Designing a minibinder for a Fibrobacter DeoR-like protein

The starting design is a 72-residue helical minibinder that sits against a loop and a helical face of its target, a DeoR-like helix-turn-helix domain-containing protein from Fibrobacter. All structures and binding outcomes here are computed predictions, not measurements.

Target sequence: MAKKRSENVPINVLINVPIKDRQKKIIAAISKDAYASAQKLAEKFGVTEKTIRRDLQLLKQQNIITRVGANKNGYWKVN

Starting design: SYAEAYNIVKGLIYAYLEEGDDEAIAFIDKYFDSLRDIFRNYEIGDNTRETLEDILRDLDTKRAKELLKLLQ

Folding the sequences together gives this model.
Amino acid sequence: MAKKRSENVPINVLINVPIKDRQKKIIAAISKDAYASAQKLAEKFGVTEKTIRRDLQLLKQQNIITRVGANKNGYWKVN
Amino acid sequence: SYAEAYNIVKGLIYAYLEEGDDEAIAFIDKYFDSLRDIFRNYEIGDNTRETLEDILRDLDTKRAKELLKLLQ
Repeated sequence: MAKKRSENVPINVLINVPIKDRQKKIIAAISKDAYASAQKLAEKFGVTEKTIRRDLQLLKQQNIITRVGANKNGYWKVN
Repeated sequence: SYAEAYNIVKGLIYAYLEEGDDEAIAFIDKYFDSLRDIFRNYEIGDNTRETLEDILRDLDTKRAKELLKLLQ
């Protein structure tokens, strides 16, 4: 049978896993300073910038936080 | 199928976010042909595509670069 175009539903993946302690602290930090950079957070928590970017991406993927504005001049909104 | 495509994309994202770079690289190697077909034949939602691009850019292997080109 020919593939029937019905809804062109894009693949939208949602990850739902328990939040690590560092990630909870990241949420608290951006609640106090929405403009905190990954570099500043990395220094604060004693981890690499890559680790912070991965944490932020996980929190964003789970809809816990949203990036508002441009990456350089934007801020984090806790949902 | 859509369900299989969804699970493979989810598997890559999960491997990177929860398991780490080595596991994500292994996943890409195991499912490379499937990932190429999925990226060519399915529409990837904006948030998921951004996540995939970030992951593939960070991993920076030969195969990750090939997959990244298909999303751009």

The binder's first helix lies along the target loop's hydrophobic I11, V13, I15 and V17, while binder loop residues E43 and G45 hydrogen-bond backbone to backbone with target I11. The second and third helices meet target K50, R54, Q57, K60 and Q61. Each candidate alters the working design, the best so far, and is compared with it.

1. Problem: What does Y to L at position 6, in the first helix, do? Solution: Predicted binding is about the same. Tyrosine rests on target V13, whereas leucine only grazes target I11, N12 and V13, so the ring seems dispensable in this design. Y6 stays.

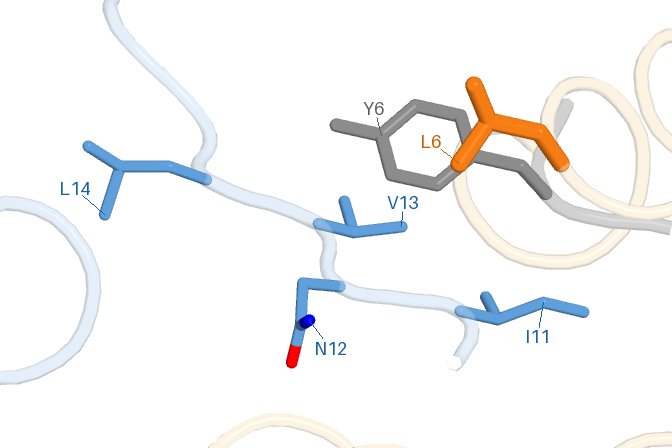
Y to L at position 6 is shown with the old side chain gray, the new one orange and target I11, N12, V13 and L14 blue. Throughout, dashed lines are the polar contacts of just the one model drawn; the text follows the consensus of the predictions, so the two can differ.

2. Problem: How do I to T at position 13, G to Y at position 45 and D to K at position 58 fare together? Solution: The candidate is predicted to bind far worse and is dropped. No reliable pose emerges. Threonine may suit target V13 and I15 poorly, tyrosine may crowd the backbone pairing with target I11, and lysine may repel target K50, formerly a salt-bridge partner. These effects cannot be separated.

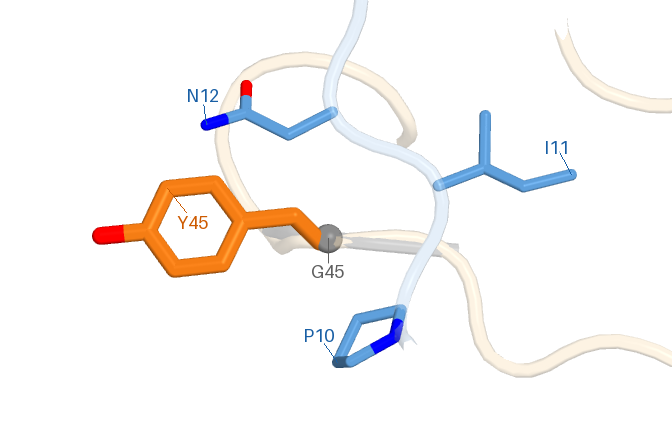
G to Y at position 45 appears near target P10, I11 and N12, with the old binder overlaid on the new pose.

3. Problem: What follows from E to Q at position 18, in the first helix? Solution: Expected affinity hardly moves, and E18 remains. Both side chains lie against target V17, suggesting that this contact needs no charge. Binder Y6 gains a hydrogen bond to the target's L14 backbone, without evident benefit.

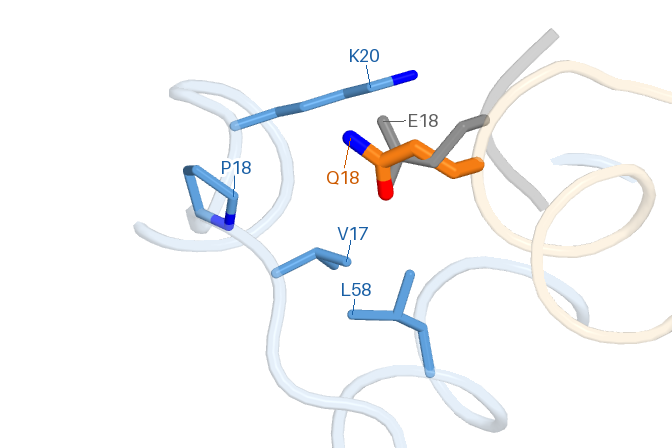
E to Q at position 18 is drawn with target V17, P18, K20 and L58.

4. Problem: What about Y to A at position 6, K to R at position 10 and E to Q at position 18? Solution: Predicted binding is essentially unchanged, and none is kept. Alanine only brushes the target loop, arginine holds target V13 but loses I15, and glutamine keeps target V17. Binder I13, Y16 and T48 also lose packing, so the contacts do not explain the even result.

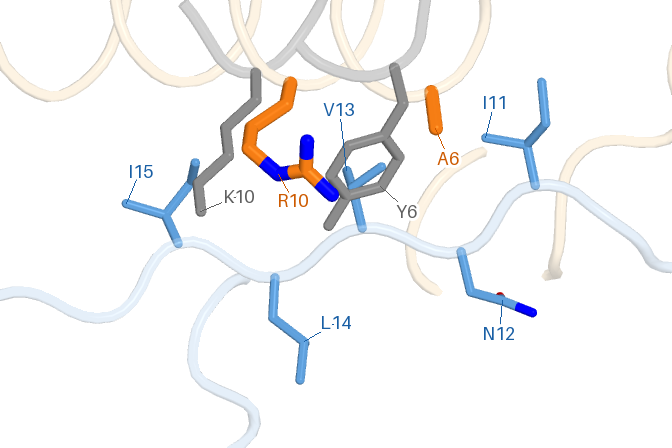
K to R at position 10 and Y to A at position 6 appear beside target I11 through I15.

5. Problem: What comes of Y to V at position 2, K to M at position 10 and E to M at position 43? Solution: By the model, binding is about as likely as before, so the working design stands. Valine gives up tyrosine's hold on target V9, P10 and I11, and M10 retains only target V13. M43 preserves the bond to target I11, as a backbone interaction often allows.

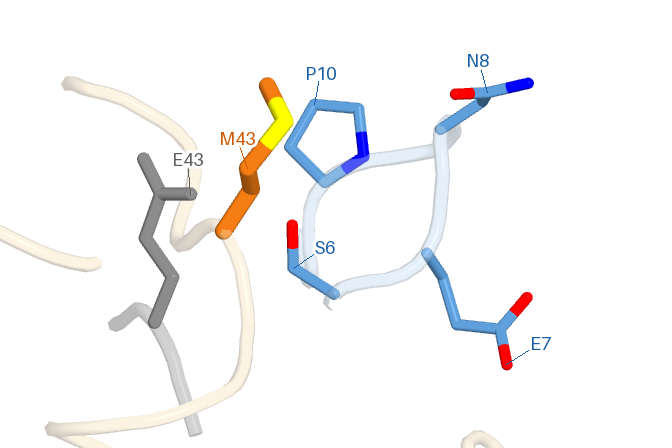
E to M at position 43 is shown with target S6, E7, N8 and P10.

6. Problem: How does D to Q at position 54, in the third helix, fare? Solution: It is predicted to bind about equally well and is not adopted. Either residue only skims target Q57, which may explain why removing the charge matters little.

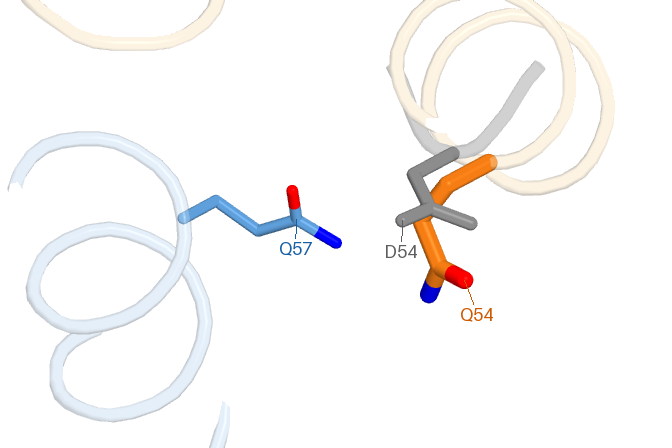
D to Q at position 54 appears beside target Q57.

7. Problem: What does Y to R at position 2, at the start of the first helix, do? Solution: Predicted binding holds roughly level, and Y2 stays. Arginine hydrogen-bonds to the backbone of target V9 as well as P10, but binder positions 2 and 9 both stop packing against target I11. Gain and loss may cancel.

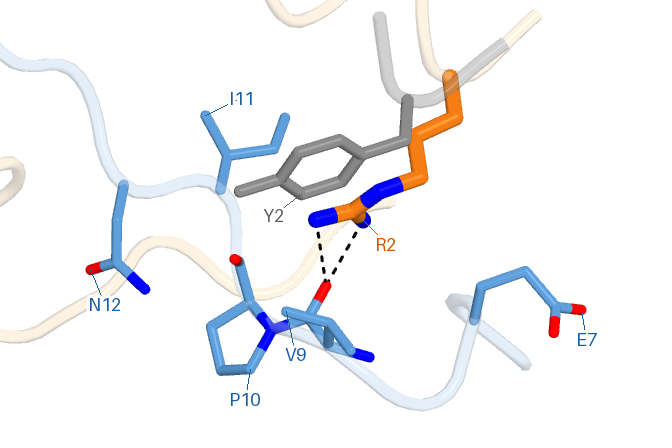
Y to R at position 2 is drawn with target E7 and V9 through N12.

8. Problem: What follows from T to D at position 48, in the third helix? Solution: The change is predicted to strengthen binding and enters the working design. Aspartate keeps threonine's packing and backbone hydrogen bond at target V13, adds contact with target N12 and hydrogen-bonds to target Q61. Its carboxylate, a good acceptor, plausibly ties the target's loop and helix together. Binder Y6 also bonds to the target's L14 backbone, while binder I13 trades target V13 for Q61.

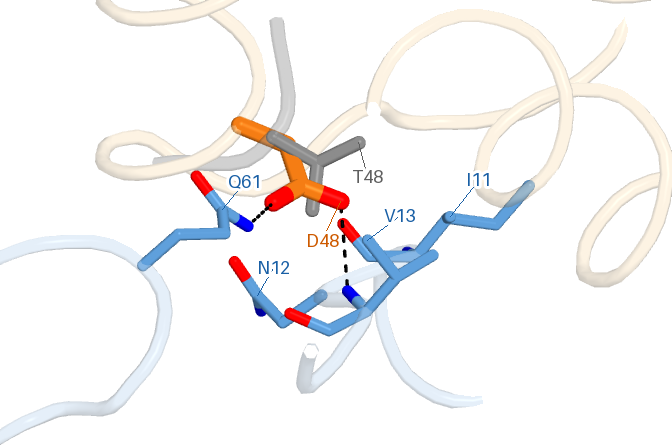
T to D at position 48 appears with target I11, N12, V13 and Q61.

9. Problem: How do K to R at position 10, E to N at position 18 and D to I at position 48 fare? Solution: Predicted binding is greatly reduced, and all are discarded. The binder cannot be placed with confidence. Isoleucine's side chain cannot make aspartate's hydrogen bonds to target V13 and Q61, a plausible cause, though the other changes may contribute.

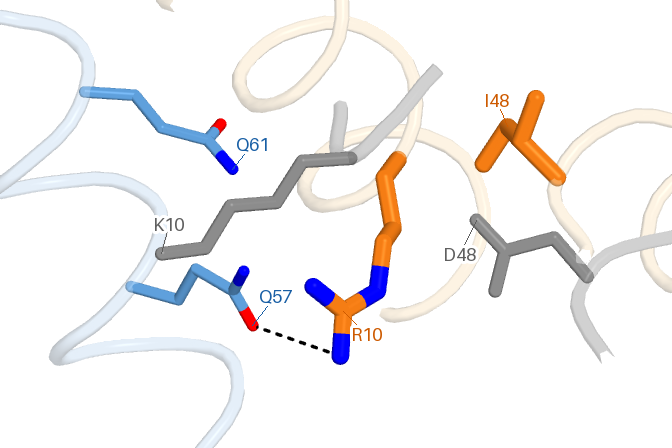
D to I at position 48 and K to R at position 10 appear with target Q57 and Q61, the old binder overlaid on the new pose.

10. Problem: What about Y to T at position 6? Solution: This change is expected to reduce affinity, so Y6 remains. Threonine loses the packing on target V13 and the bond to the target's L14 backbone. Since leucine and alanine are tolerated in earlier candidates, tyrosine may matter more alongside D48, or threonine may suit the helix less well.

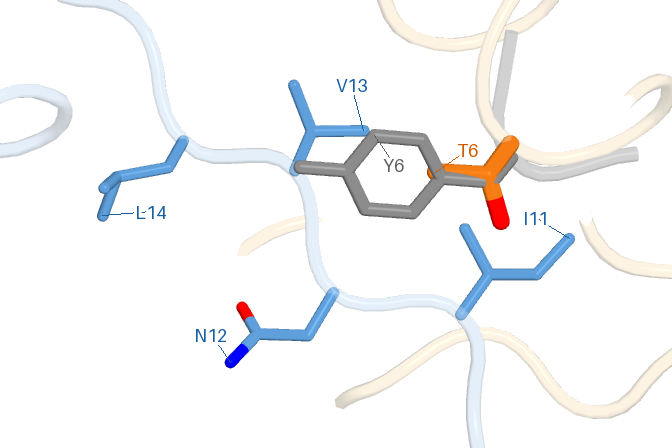
Y to T at position 6 is shown beside target I11 through L14.

11. Problem: What comes of I to Y at position 55, in the third helix? Solution: The candidate is less likely to bind, by the model, and is set aside. Isoleucine scarcely reaches target Q57, and tyrosine makes no lasting contact. Binder I13 shifts from target Q61 back to V13, so the bulky ring may disturb the fit indirectly.

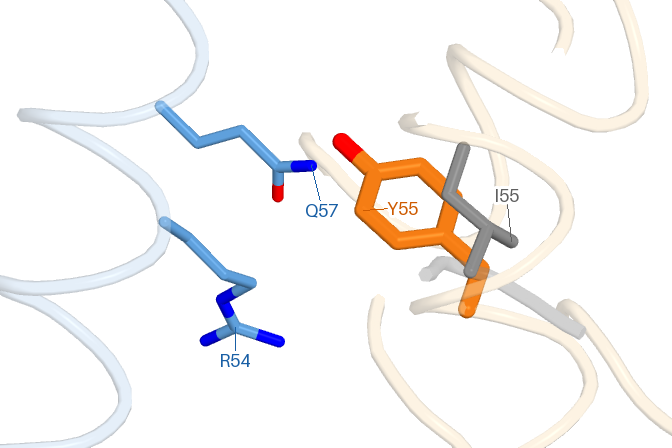
I to Y at position 55 is drawn with target R54 and Q57.

12. Problem: What do I to V at position 13, E to V at position 18 and E to D at position 43 do together? Solution: Predicted binding is improved, and all three are carried forward. Binder V13 meets target V13 as well as I15 and Q61, V18 settles on target V17, and D43 keeps its contacts with target P10 and I11. Binder K10 gains a bond to the target's L14 backbone, and Y14 reaches target V17. The hydrophobic fit may be closer, but no single change can be credited.

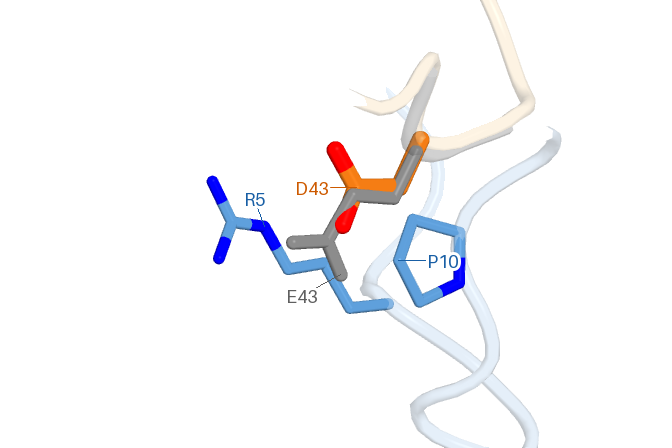
E to D at position 43 appears near target R5 and P10.

13. Problem: What follows from Y to R at position 6, Y to F at position 42 and T to Y at position 51? Solution: Together they are predicted to weaken binding sharply, and none is kept. The original residues touch target V13 and L14, I11, and Q61, respectively. Without a trustworthy new pose, the contacts cannot assign blame.

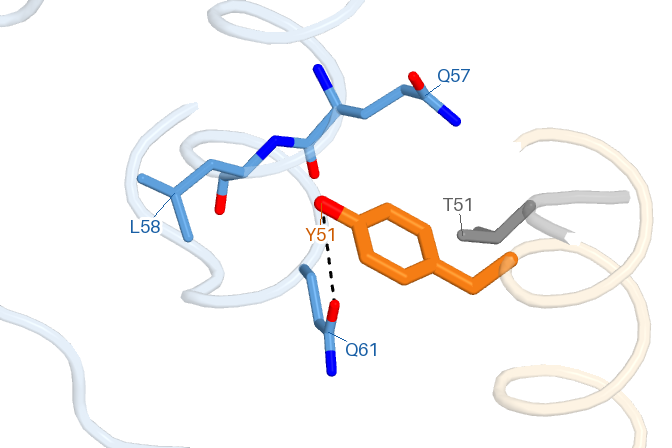
T to Y at position 51 is shown with target Q57, L58 and Q61.

14. Problem: How does V to P at position 9, within the first helix, fare? Solution: It is predicted to bind far worse, so valine stays. Valine nestles against target I11 and V13, while proline merely grazes I11, and binder Y2 and Y6 lose contacts too. Lacking a backbone NH, proline probably distorts the helix that carries them.

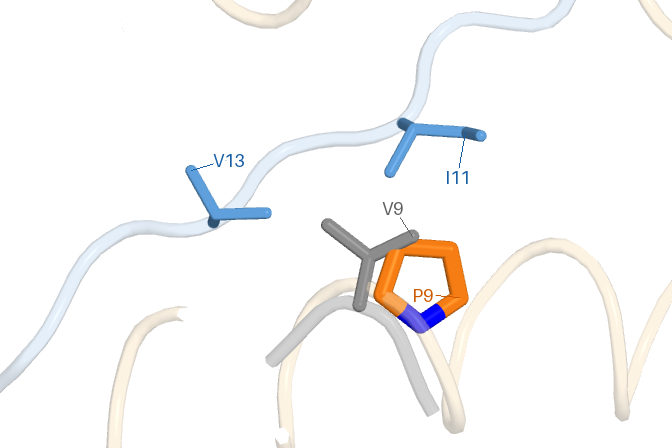
V to P at position 9 appears beside target I11 and V13.

15. Problem: What does T to Y at position 51, in the third helix, do alone? Solution: It is expected to reduce affinity greatly and is rejected. Tyrosine spreads over target Q57, K60 and Q61, but positions 51 and 48 both lose their hydrogen bonds to target Q61, and binder K10 loses its bond to target L14. The ring may be too large here, and could suffice to explain candidate 13.

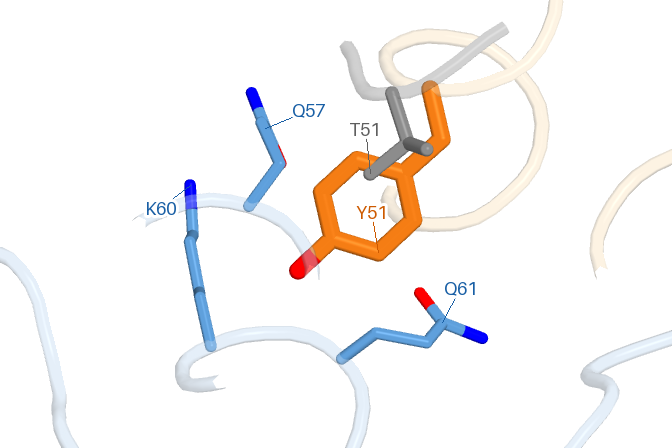
T to Y at position 51 is drawn with target Q57, K60 and Q61.

16. Problem: What about T to L at position 51? Solution: The candidate is predicted to bind better and becomes the working design. Leucine gives up threonine's hydrogen bond but lies against target Q57 and Q61, and binder D48 keeps its bond to Q61. A moderately sized nonpolar side chain seems to fit the glutamines' carbon stems, outweighing losses that include binder E50's salt bridge with target K60.

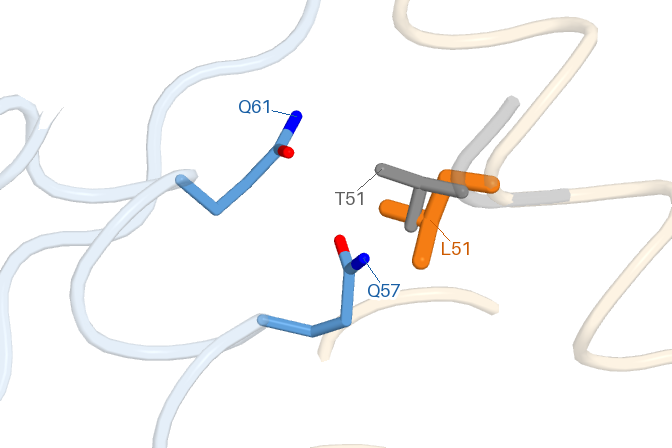
T to L at position 51 appears beside target Q57 and Q61.

The best design overall is candidate 16, predicted to bind far better than the start, with a confidently modelled interface. It carries the new residues V13, V18, D43, D48 and L51.

Final design: SYAEAYNIVKGLVYAYLVEGDDEAIAFIDKYFDSLRDIFRNYDIGDNDRELLEDILRDLDTKRAKELLKLLQ

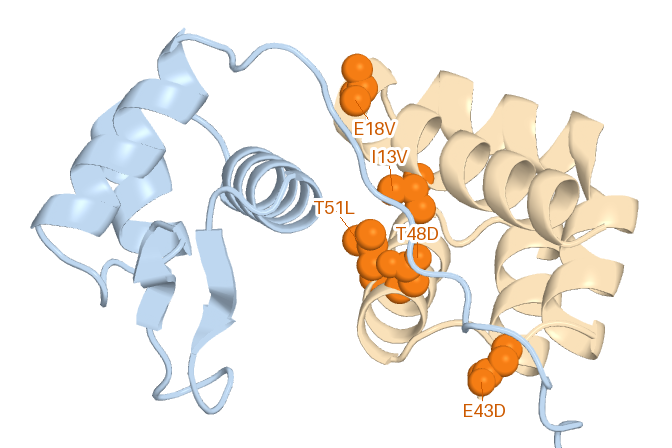
The final complex shows the target in pale blue and the binder in pale orange, with side chains that differ from the start as orange spheres.

For this target, the predictions favor an unbroken first helix that covers the target's I11, V13, I15 and V17. Compact hydrophobic side chains serve at binder positions 9, 13 and 18, with Y6 and K10 also bonding to the target's L14 backbone. Binder positions 43 and 45 pair with target I11 through the backbone, and position 43 accepts varied side chains. On the helical face, the predictions favor aspartate at position 48 to link target V13 and Q61, and leucine at position 51 against the glutamines. Acidic binder D21 and D58 complement target K50 and R54, though neither is tested alone. Positions 2 and 54 appear tolerant. The predictions disfavor proline at position 9, tyrosine at 51 or 55, threonine at 6 and, on evidence from combined changes only, a bulky residue at 45, a nonpolar one at 48 or a positive charge at 58.